Mutating a minibinder against a tRNA methyltransferase

The target is tRNA (guanine(46)-N(7))-methyltransferase from an unclassified Spirochaetota, possibly one domain of it: MEVEVGCGNGHFLAAYCADHPEVAYLGVELKSKRCLKAVQKIERRGLKRAFILQAAAEQVLEALPDSSVDRYHIYFPDPWPKARHRRRRFLRGENLAHLRRTLRPGGELAFATDFLDYFLQAKLLCILEPGLELLPAGPGRDIFISVYGEFLAKKGRTVHALAARRLGP

The starting design is a 63-residue minibinder: MKSKKTKKFFEKTIFVNAKDKKSIKEFIDLFLYQFDKDFKPKKNTPDYDKIIEKLLKLLKKNR

The site centers on a target strand running through F51, I52, L53 and Q54. The binder's I14, V16 and A18 pair with it through backbone hydrogen bonds, and F10 from its first helix rests on target F51. On one side, binder I14 and F15 meet a target helix bearing C35, V39, I42 and E43. On the other, the binder's second helix lays I24, F27, I28, F31, L32 and F35 across a largely nonpolar surface that includes target M1, A24, L26, V60 and L64.

All structures here, and all verdicts on whether binding rises, falls or holds, come from computation rather than measurement. Each trial mutates the template, the best design so far, which is initially the starting design.

Q: What does I24Q/K25H/I28F do?

A: Computed binding goes down sharply. Binder I24 sits against target A55, Q59 and V60, which the polar glutamine only grazes. H25 keeps the contact with target A63, and F28 extends its reach to target L53 and P65, but binder A18 loses its backbone hydrogen bond to target Q54. The larger ring may disturb how helix and strand sit together.

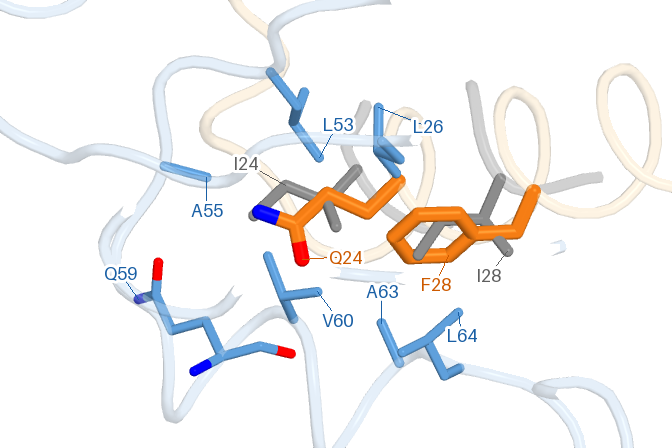
I28F and I24Q near target L53, A55, V60 and L64, with old side chains gray, new ones orange and target residues blue. Here and below, any dashes link polar atoms that lie close in one sampled model; a bond that most other predictions lack is treated as absent in the text.

Q: How does F10L/F31R/D38N fare?

A: It is computed to be strongly unfavorable. L10 no longer holds target F51. Binder F31 covers target M1, A24, L26 and F51, whereas arginine keeps only F51, and N38 gives up a faint touch on target R104. A charged side chain is probably a poor replacement for a ring on this nonpolar patch.

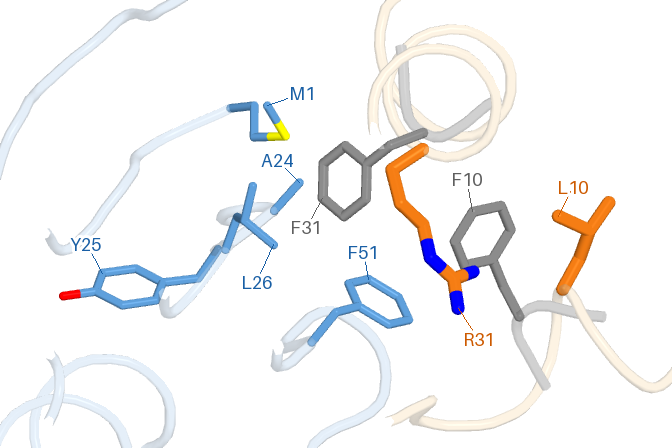
F31R and F10L with target M1, A24, L26 and F51.

Q: What happens with F15N/K25L/I28R/F35K?

A: Computed binding goes far down, and the binder cannot be placed reliably. In the template, F15 lies on target C35, V39, I52 and Q54, I28 on target V60, A63 and L64, and F35 on target A24, R49 and F51. Making all three polar or charged plausibly removes much of the hydrophobic contact.

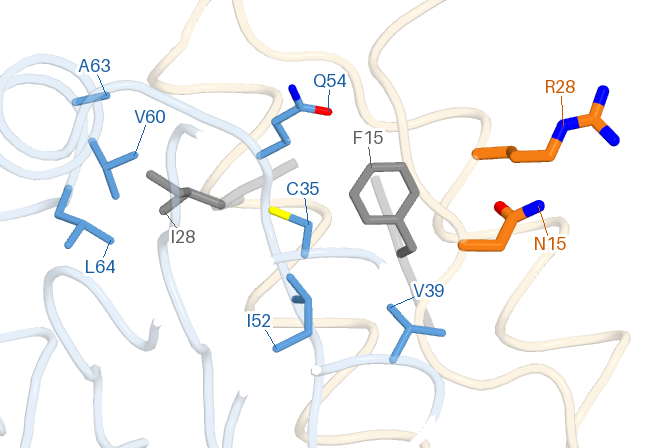
F15N and I28R with target C35, V39, V60 and L64.

Q: And V16S/D36E/D38T?

A: This is computed to be unfavorable. Binder V16 touches target L53 and forms backbone hydrogen bonds with target I52 and Q54, while serine merely rests against Q54. Binder T13 takes over from I14 in pairing with target I52, suggesting that the strand slips. E36 bonds to the backbone of target M1 but approaches the like charge of target D70.

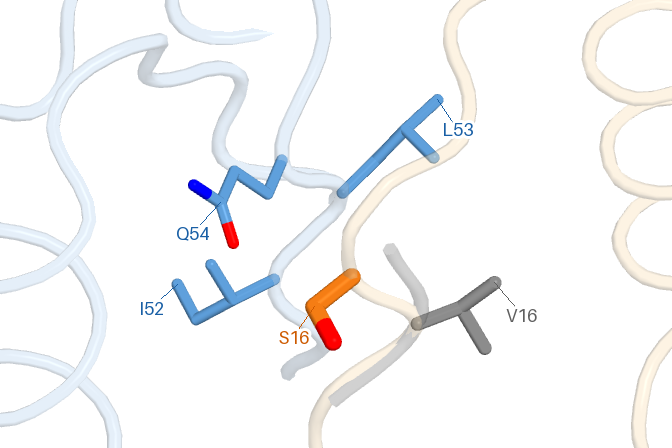
V16S beside target I52, L53 and Q54.

Q: Where does F10W/F15Y/N17S/F27L lead?

A: Computed binding goes down steeply. W10 stays on target F51, and Y15 adds contact with target L36 and a hydrogen bond to target Q54. However, S17 loses the asparagine's bond to Q54, and L27 barely reaches target L53, where F27 covers both L26 and L53. Binder V16 also leaves L53. These losses may outweigh the gains.

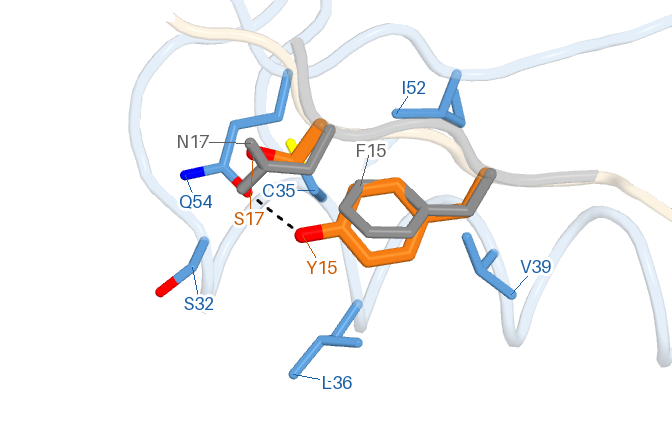
F15Y and N17S with target C35, L36, V39 and Q54.

Q: What comes of F10M/V16Y/F31W/F35K?

A: The set is computed to be highly unfavorable, with no dependable binding arrangement. It replaces binder F10, F31 and F35, all neighbors of target F51, and puts a large ring in the paired strand. Crowding is possible, as is repulsion between binder K35 and target R49, but no single cause can be identified.

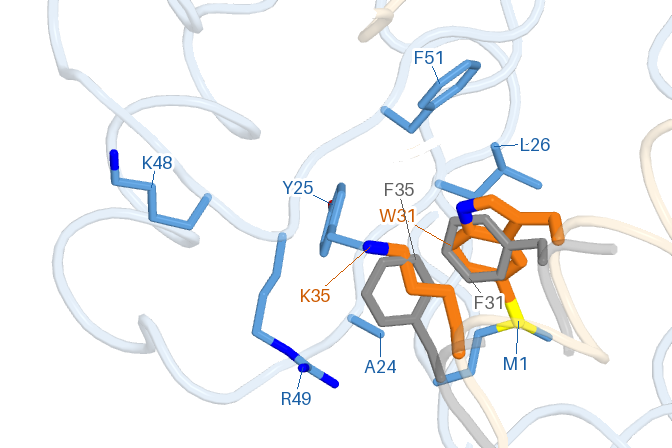
F31W and F35K with target A24, L26, R49 and F51.

Q: What about F10Q/I14F/F27L/I28K?

A: Computed binding goes down heavily, and the binder's position becomes uncertain. The template's I14 fits against target V39, I42 and E43, where a ring may sit awkwardly. Q10 and K28 also bring polar groups to spots that face target F51 and V60, respectively.

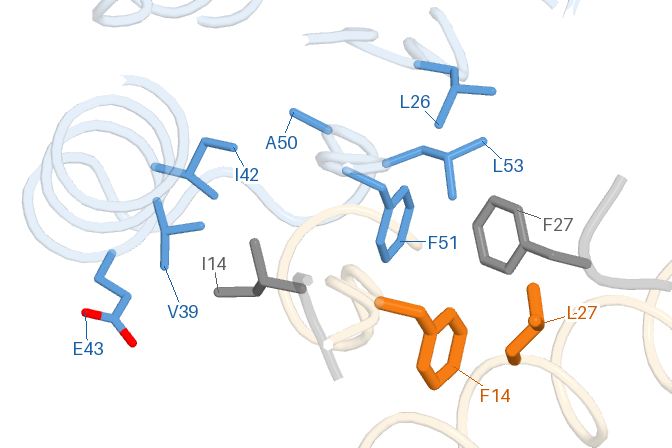
I14F and F27L, overlaid on the template's pose, with target L26, V39, I42 and L53.

Q: How does F15W/N17D/A18R/D38Q turn out?

A: It is computed to be unfavorable. W15 adds target S32 and L36 to its neighbors and hydrogen-bonds to target Q54. R18 reaches target L53, and Q38 bonds to target R104. D17 loses the asparagine's hydrogen bond to Q54, but the contacts mostly grow and do not readily explain the decline.

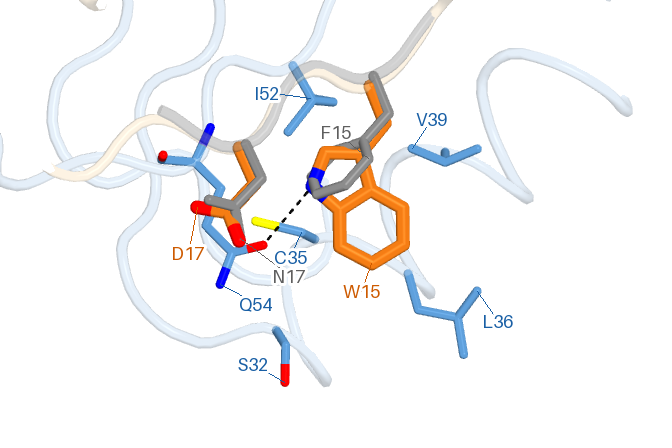
F15W and N17D with target S32, L36, V39 and Q54.

Q: What is the effect of I14M/F15W/A18S?

A: Computed binding goes down. M14 keeps target I42 and E43 but lets go of V39, and S18 preserves the backbone bond to target Q54. W15 again reaches target L36 and bonds to Q54. Its recurrence hints that extra bulk here buys little, though tryptophan is never tested alone.

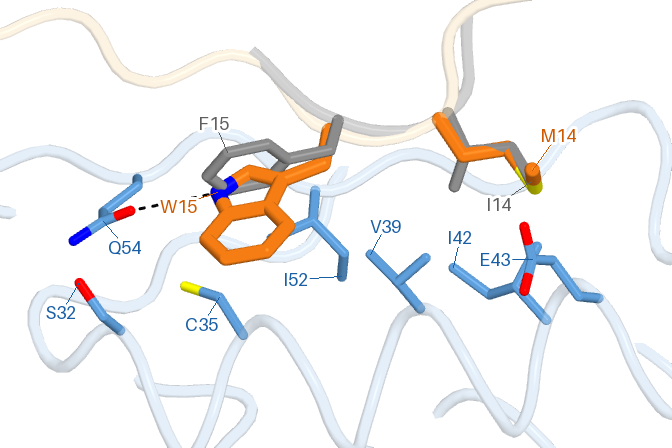
F15W and I14M with target C35, V39, I42 and E43.

Q: What follows from F10W/K19M/D36E?

A: The combination is computed to be very unfavorable, and no trustworthy complex emerges. In the template, F10 lies on target F51, K19 has no lasting target contact, and D36 only brushes target S68. W10 and E36 each appear in earlier variants that do dock, so the contacts leave this result unexplained.

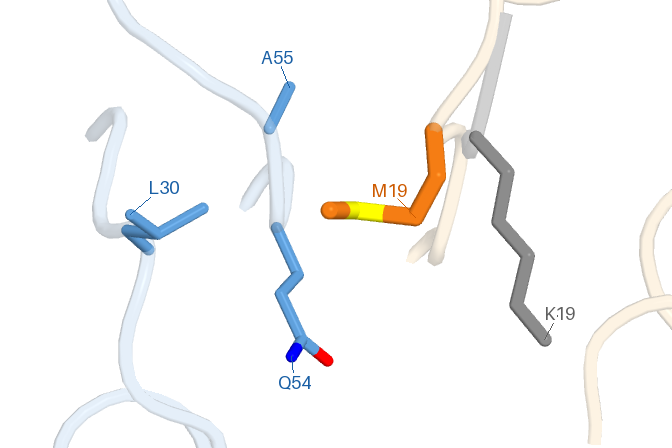
K19M near target L30, Q54 and A55.

Q: How about I14V/I24A/F35Y?

A: Computed binding goes down a long way, and the binder shifts on the target. V14 pairs with target Q54 instead of I52, A24 and Y35 of the binder make no stable contact, and binder F27 moves onto target F51. Trimming both isoleucines may remove packing that keeps the binder in register.

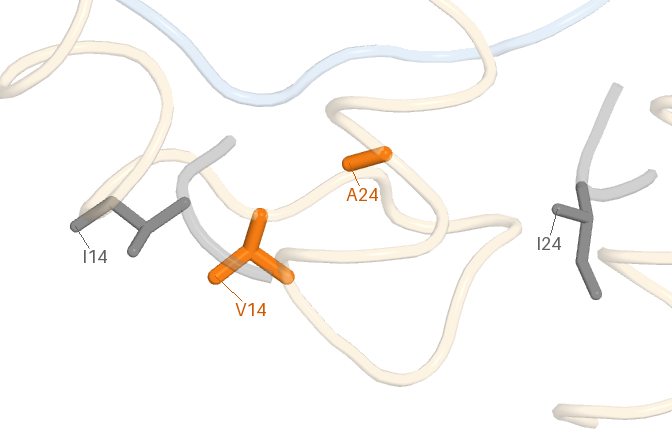
I14V and I24A, with the template binder overlaid on the new pose and no target residue close enough to draw.

Q: What does I14A/I28L/D36E/D38F bring?

A: It is computed to be unfavorable. A14 keeps the backbone bond to target I52 but loses the side-chain contacts with target V39, I42 and E43, a likely cost. L28 has the same neighbors as the isoleucine. E36 again bonds to target M1 while nearing target D70, and F38 finds no steady partner.

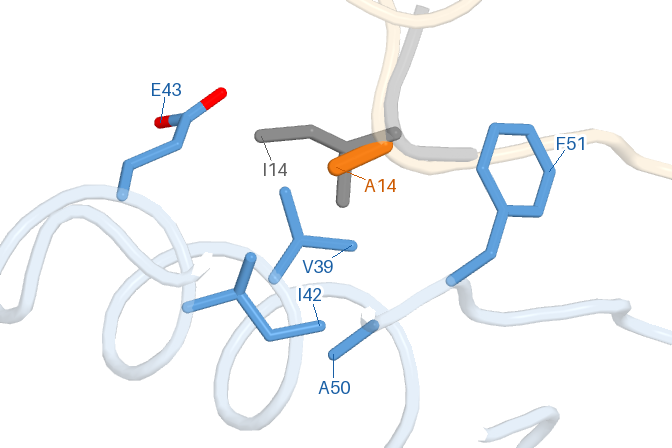
I14A facing target V39, I42 and E43.

Q: What happens with F10H/F15L/F31G?

A: Computed binding goes down drastically, with no reliable placement. Glycine removes the ring that covers target M1, A24, L26 and F51, and it tends to destabilize helices. H10 offers target F51 a more polar partner. Either could matter, so little can be said about L15 itself.

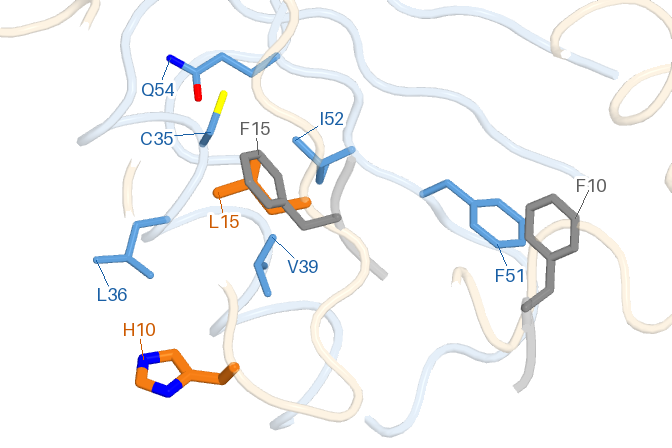
F15L and F10H with target C35, V39, F51 and I52.

Q: Where does F15I/F27Y/I28L lead?

A: Computed binding goes up, and this variant becomes the template. I15 keeps target C35, V39 and I52 while releasing Q54. Y27 still covers target L26 and L53, and L28 still meets target V60, A63 and L64. With no new partners, the contacts do not explain the gain. Isoleucine's preference for strands and leucine's for helices may help, but no mutation can be credited individually.

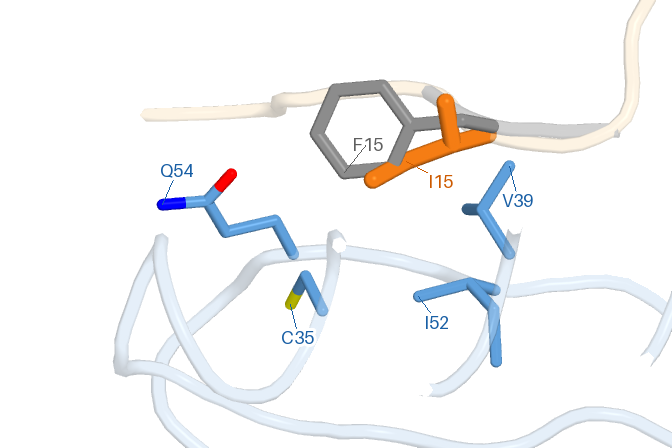
F15I with target C35, V39, I52 and Q54.

Q: What does F10K/I15L/A18S do?

A: It is computed to be strongly unfavorable, and the binder has no well-defined position. Lysine replaces the ring on target F51 with a flexible, charged chain. Leucine at 15 and serine at 18 alter the strand that pairs with the target, and the effects cannot be separated.

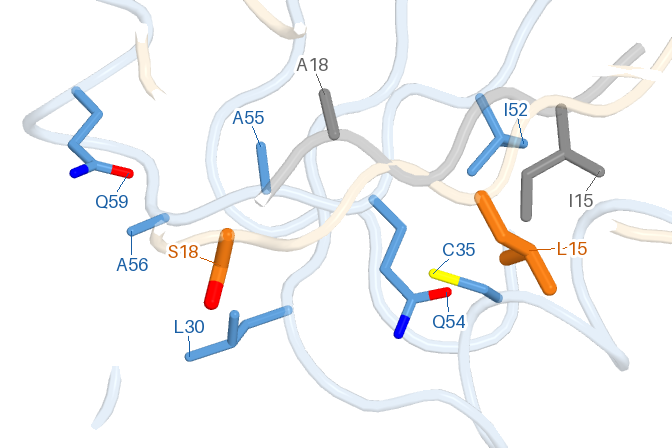
I15L and A18S, overlaid on the template's pose, with target C35, I52, Q54 and A55.

Q: And N17K/A18L/K22E/K25S?

A: Computed binding goes up, so all four mutations enter the template. L18 keeps the backbone bond to target Q54 and adds contact with target L53. K17 lies against Q54, as the asparagine does in the preceding template. E22 has no steady target contact, S25 only skims target A63, and binder K21 settles against target E62. Meanwhile, binder V16 leaves target L53 and Y27 leaves target L26. Nonpolar cover from L18 may contribute, although R18 also reaches L53 in an unfavorable variant.

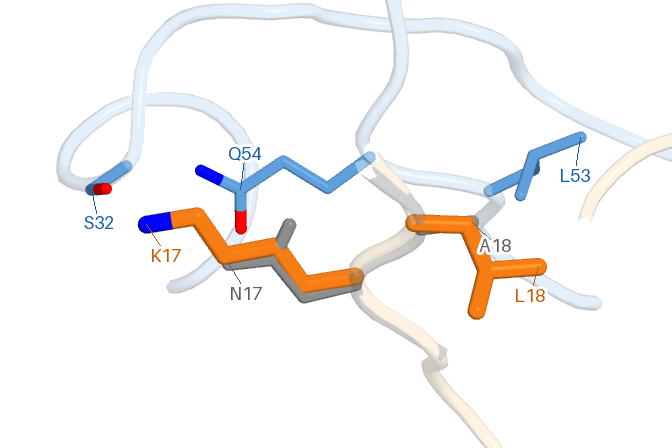
A18L and N17K with target S32, L53 and Q54.

Q: How does L28I/F31N/F35N fare?

A: Computed binding goes down severely, and the docking is unreliable. L28I merely restores the starting residue. The likelier cause is the pair of small, polar asparagines replacing the rings that cover target A24, F51 and their surroundings.

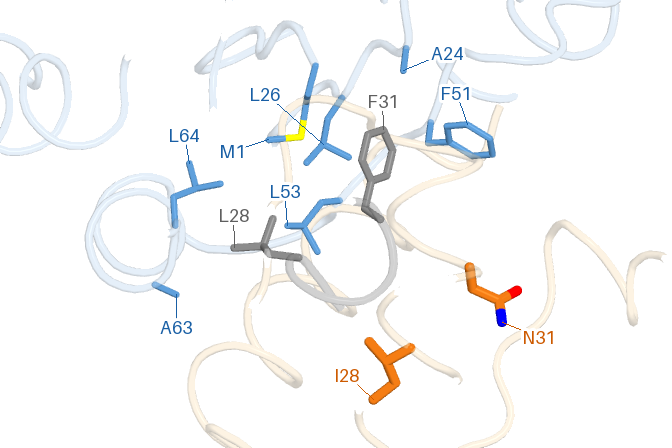
L28I and F31N, overlaid on the template's pose, with target M1, L26, F51 and L64.

Q: What comes of I15A/L28P/F31L?

A: It is computed to be highly unfavorable, with no credible placement. Alanine offers target C35, V39 and I52 less surface, and leucine at 31 is smaller than the ring it replaces. Proline, at the position facing target V60 and L64, probably distorts the binder's second helix.

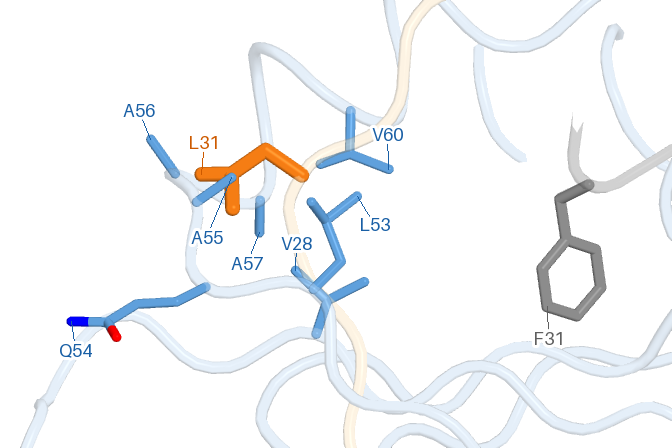
F31L, overlaid on the template's pose, with target L53, A55 and V60.

The best design overall carries F15I/N17K/A18L/K22E/K25S/F27Y/I28L, with a confidently predicted interface and better computed binding than the start: MKSKKTKKFFEKTIIVKLKDKESISEYLDLFLYQFDKDFKPKKNTPDYDKIIEKLLKLLKKNR

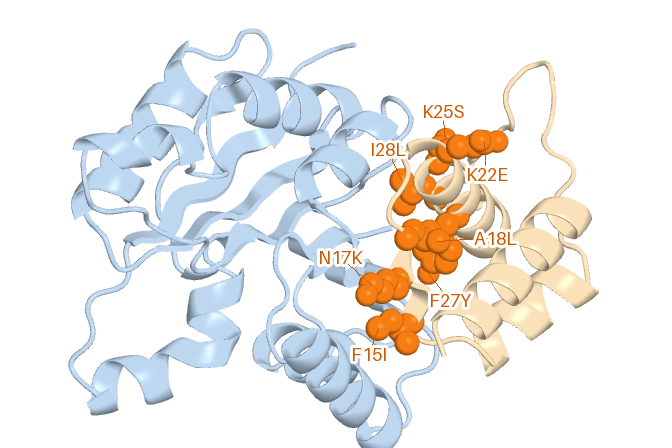
The final complex, with the target pale blue, the binder pale orange and side chains that differ from the start as orange spheres.

What does this target want? Since every trial combines mutations, the preferences at single positions are inferences. The predictions favor a binder strand held in register by backbone bonds from positions 14, 16 and 18 to target I52 and Q54. They favor nonpolar side chains there: I14 against target V39 and I42, I15 against target C35, V39 and I52, V16 within the strand, and L18 on target L53.

Along the second helix, they favor aliphatic I24 and L28 over target V60, an aromatic residue at 27 on target L53, and L32 beside target M1 and P65, with K21 forming a salt bridge to target E62. Positions 21 and 32 are never varied. Phenylalanines at binder 10, 31 and 35 surround target F51, and every variant that replaces one shows a large drop in computed binding.

The predictions argue against polar or charged residues at those nonpolar positions, against trimming I14 or I24, and against glycine or proline in the second helix. Larger rings at 15 or 28 can add contacts, but no variant carrying one is predicted to bind better.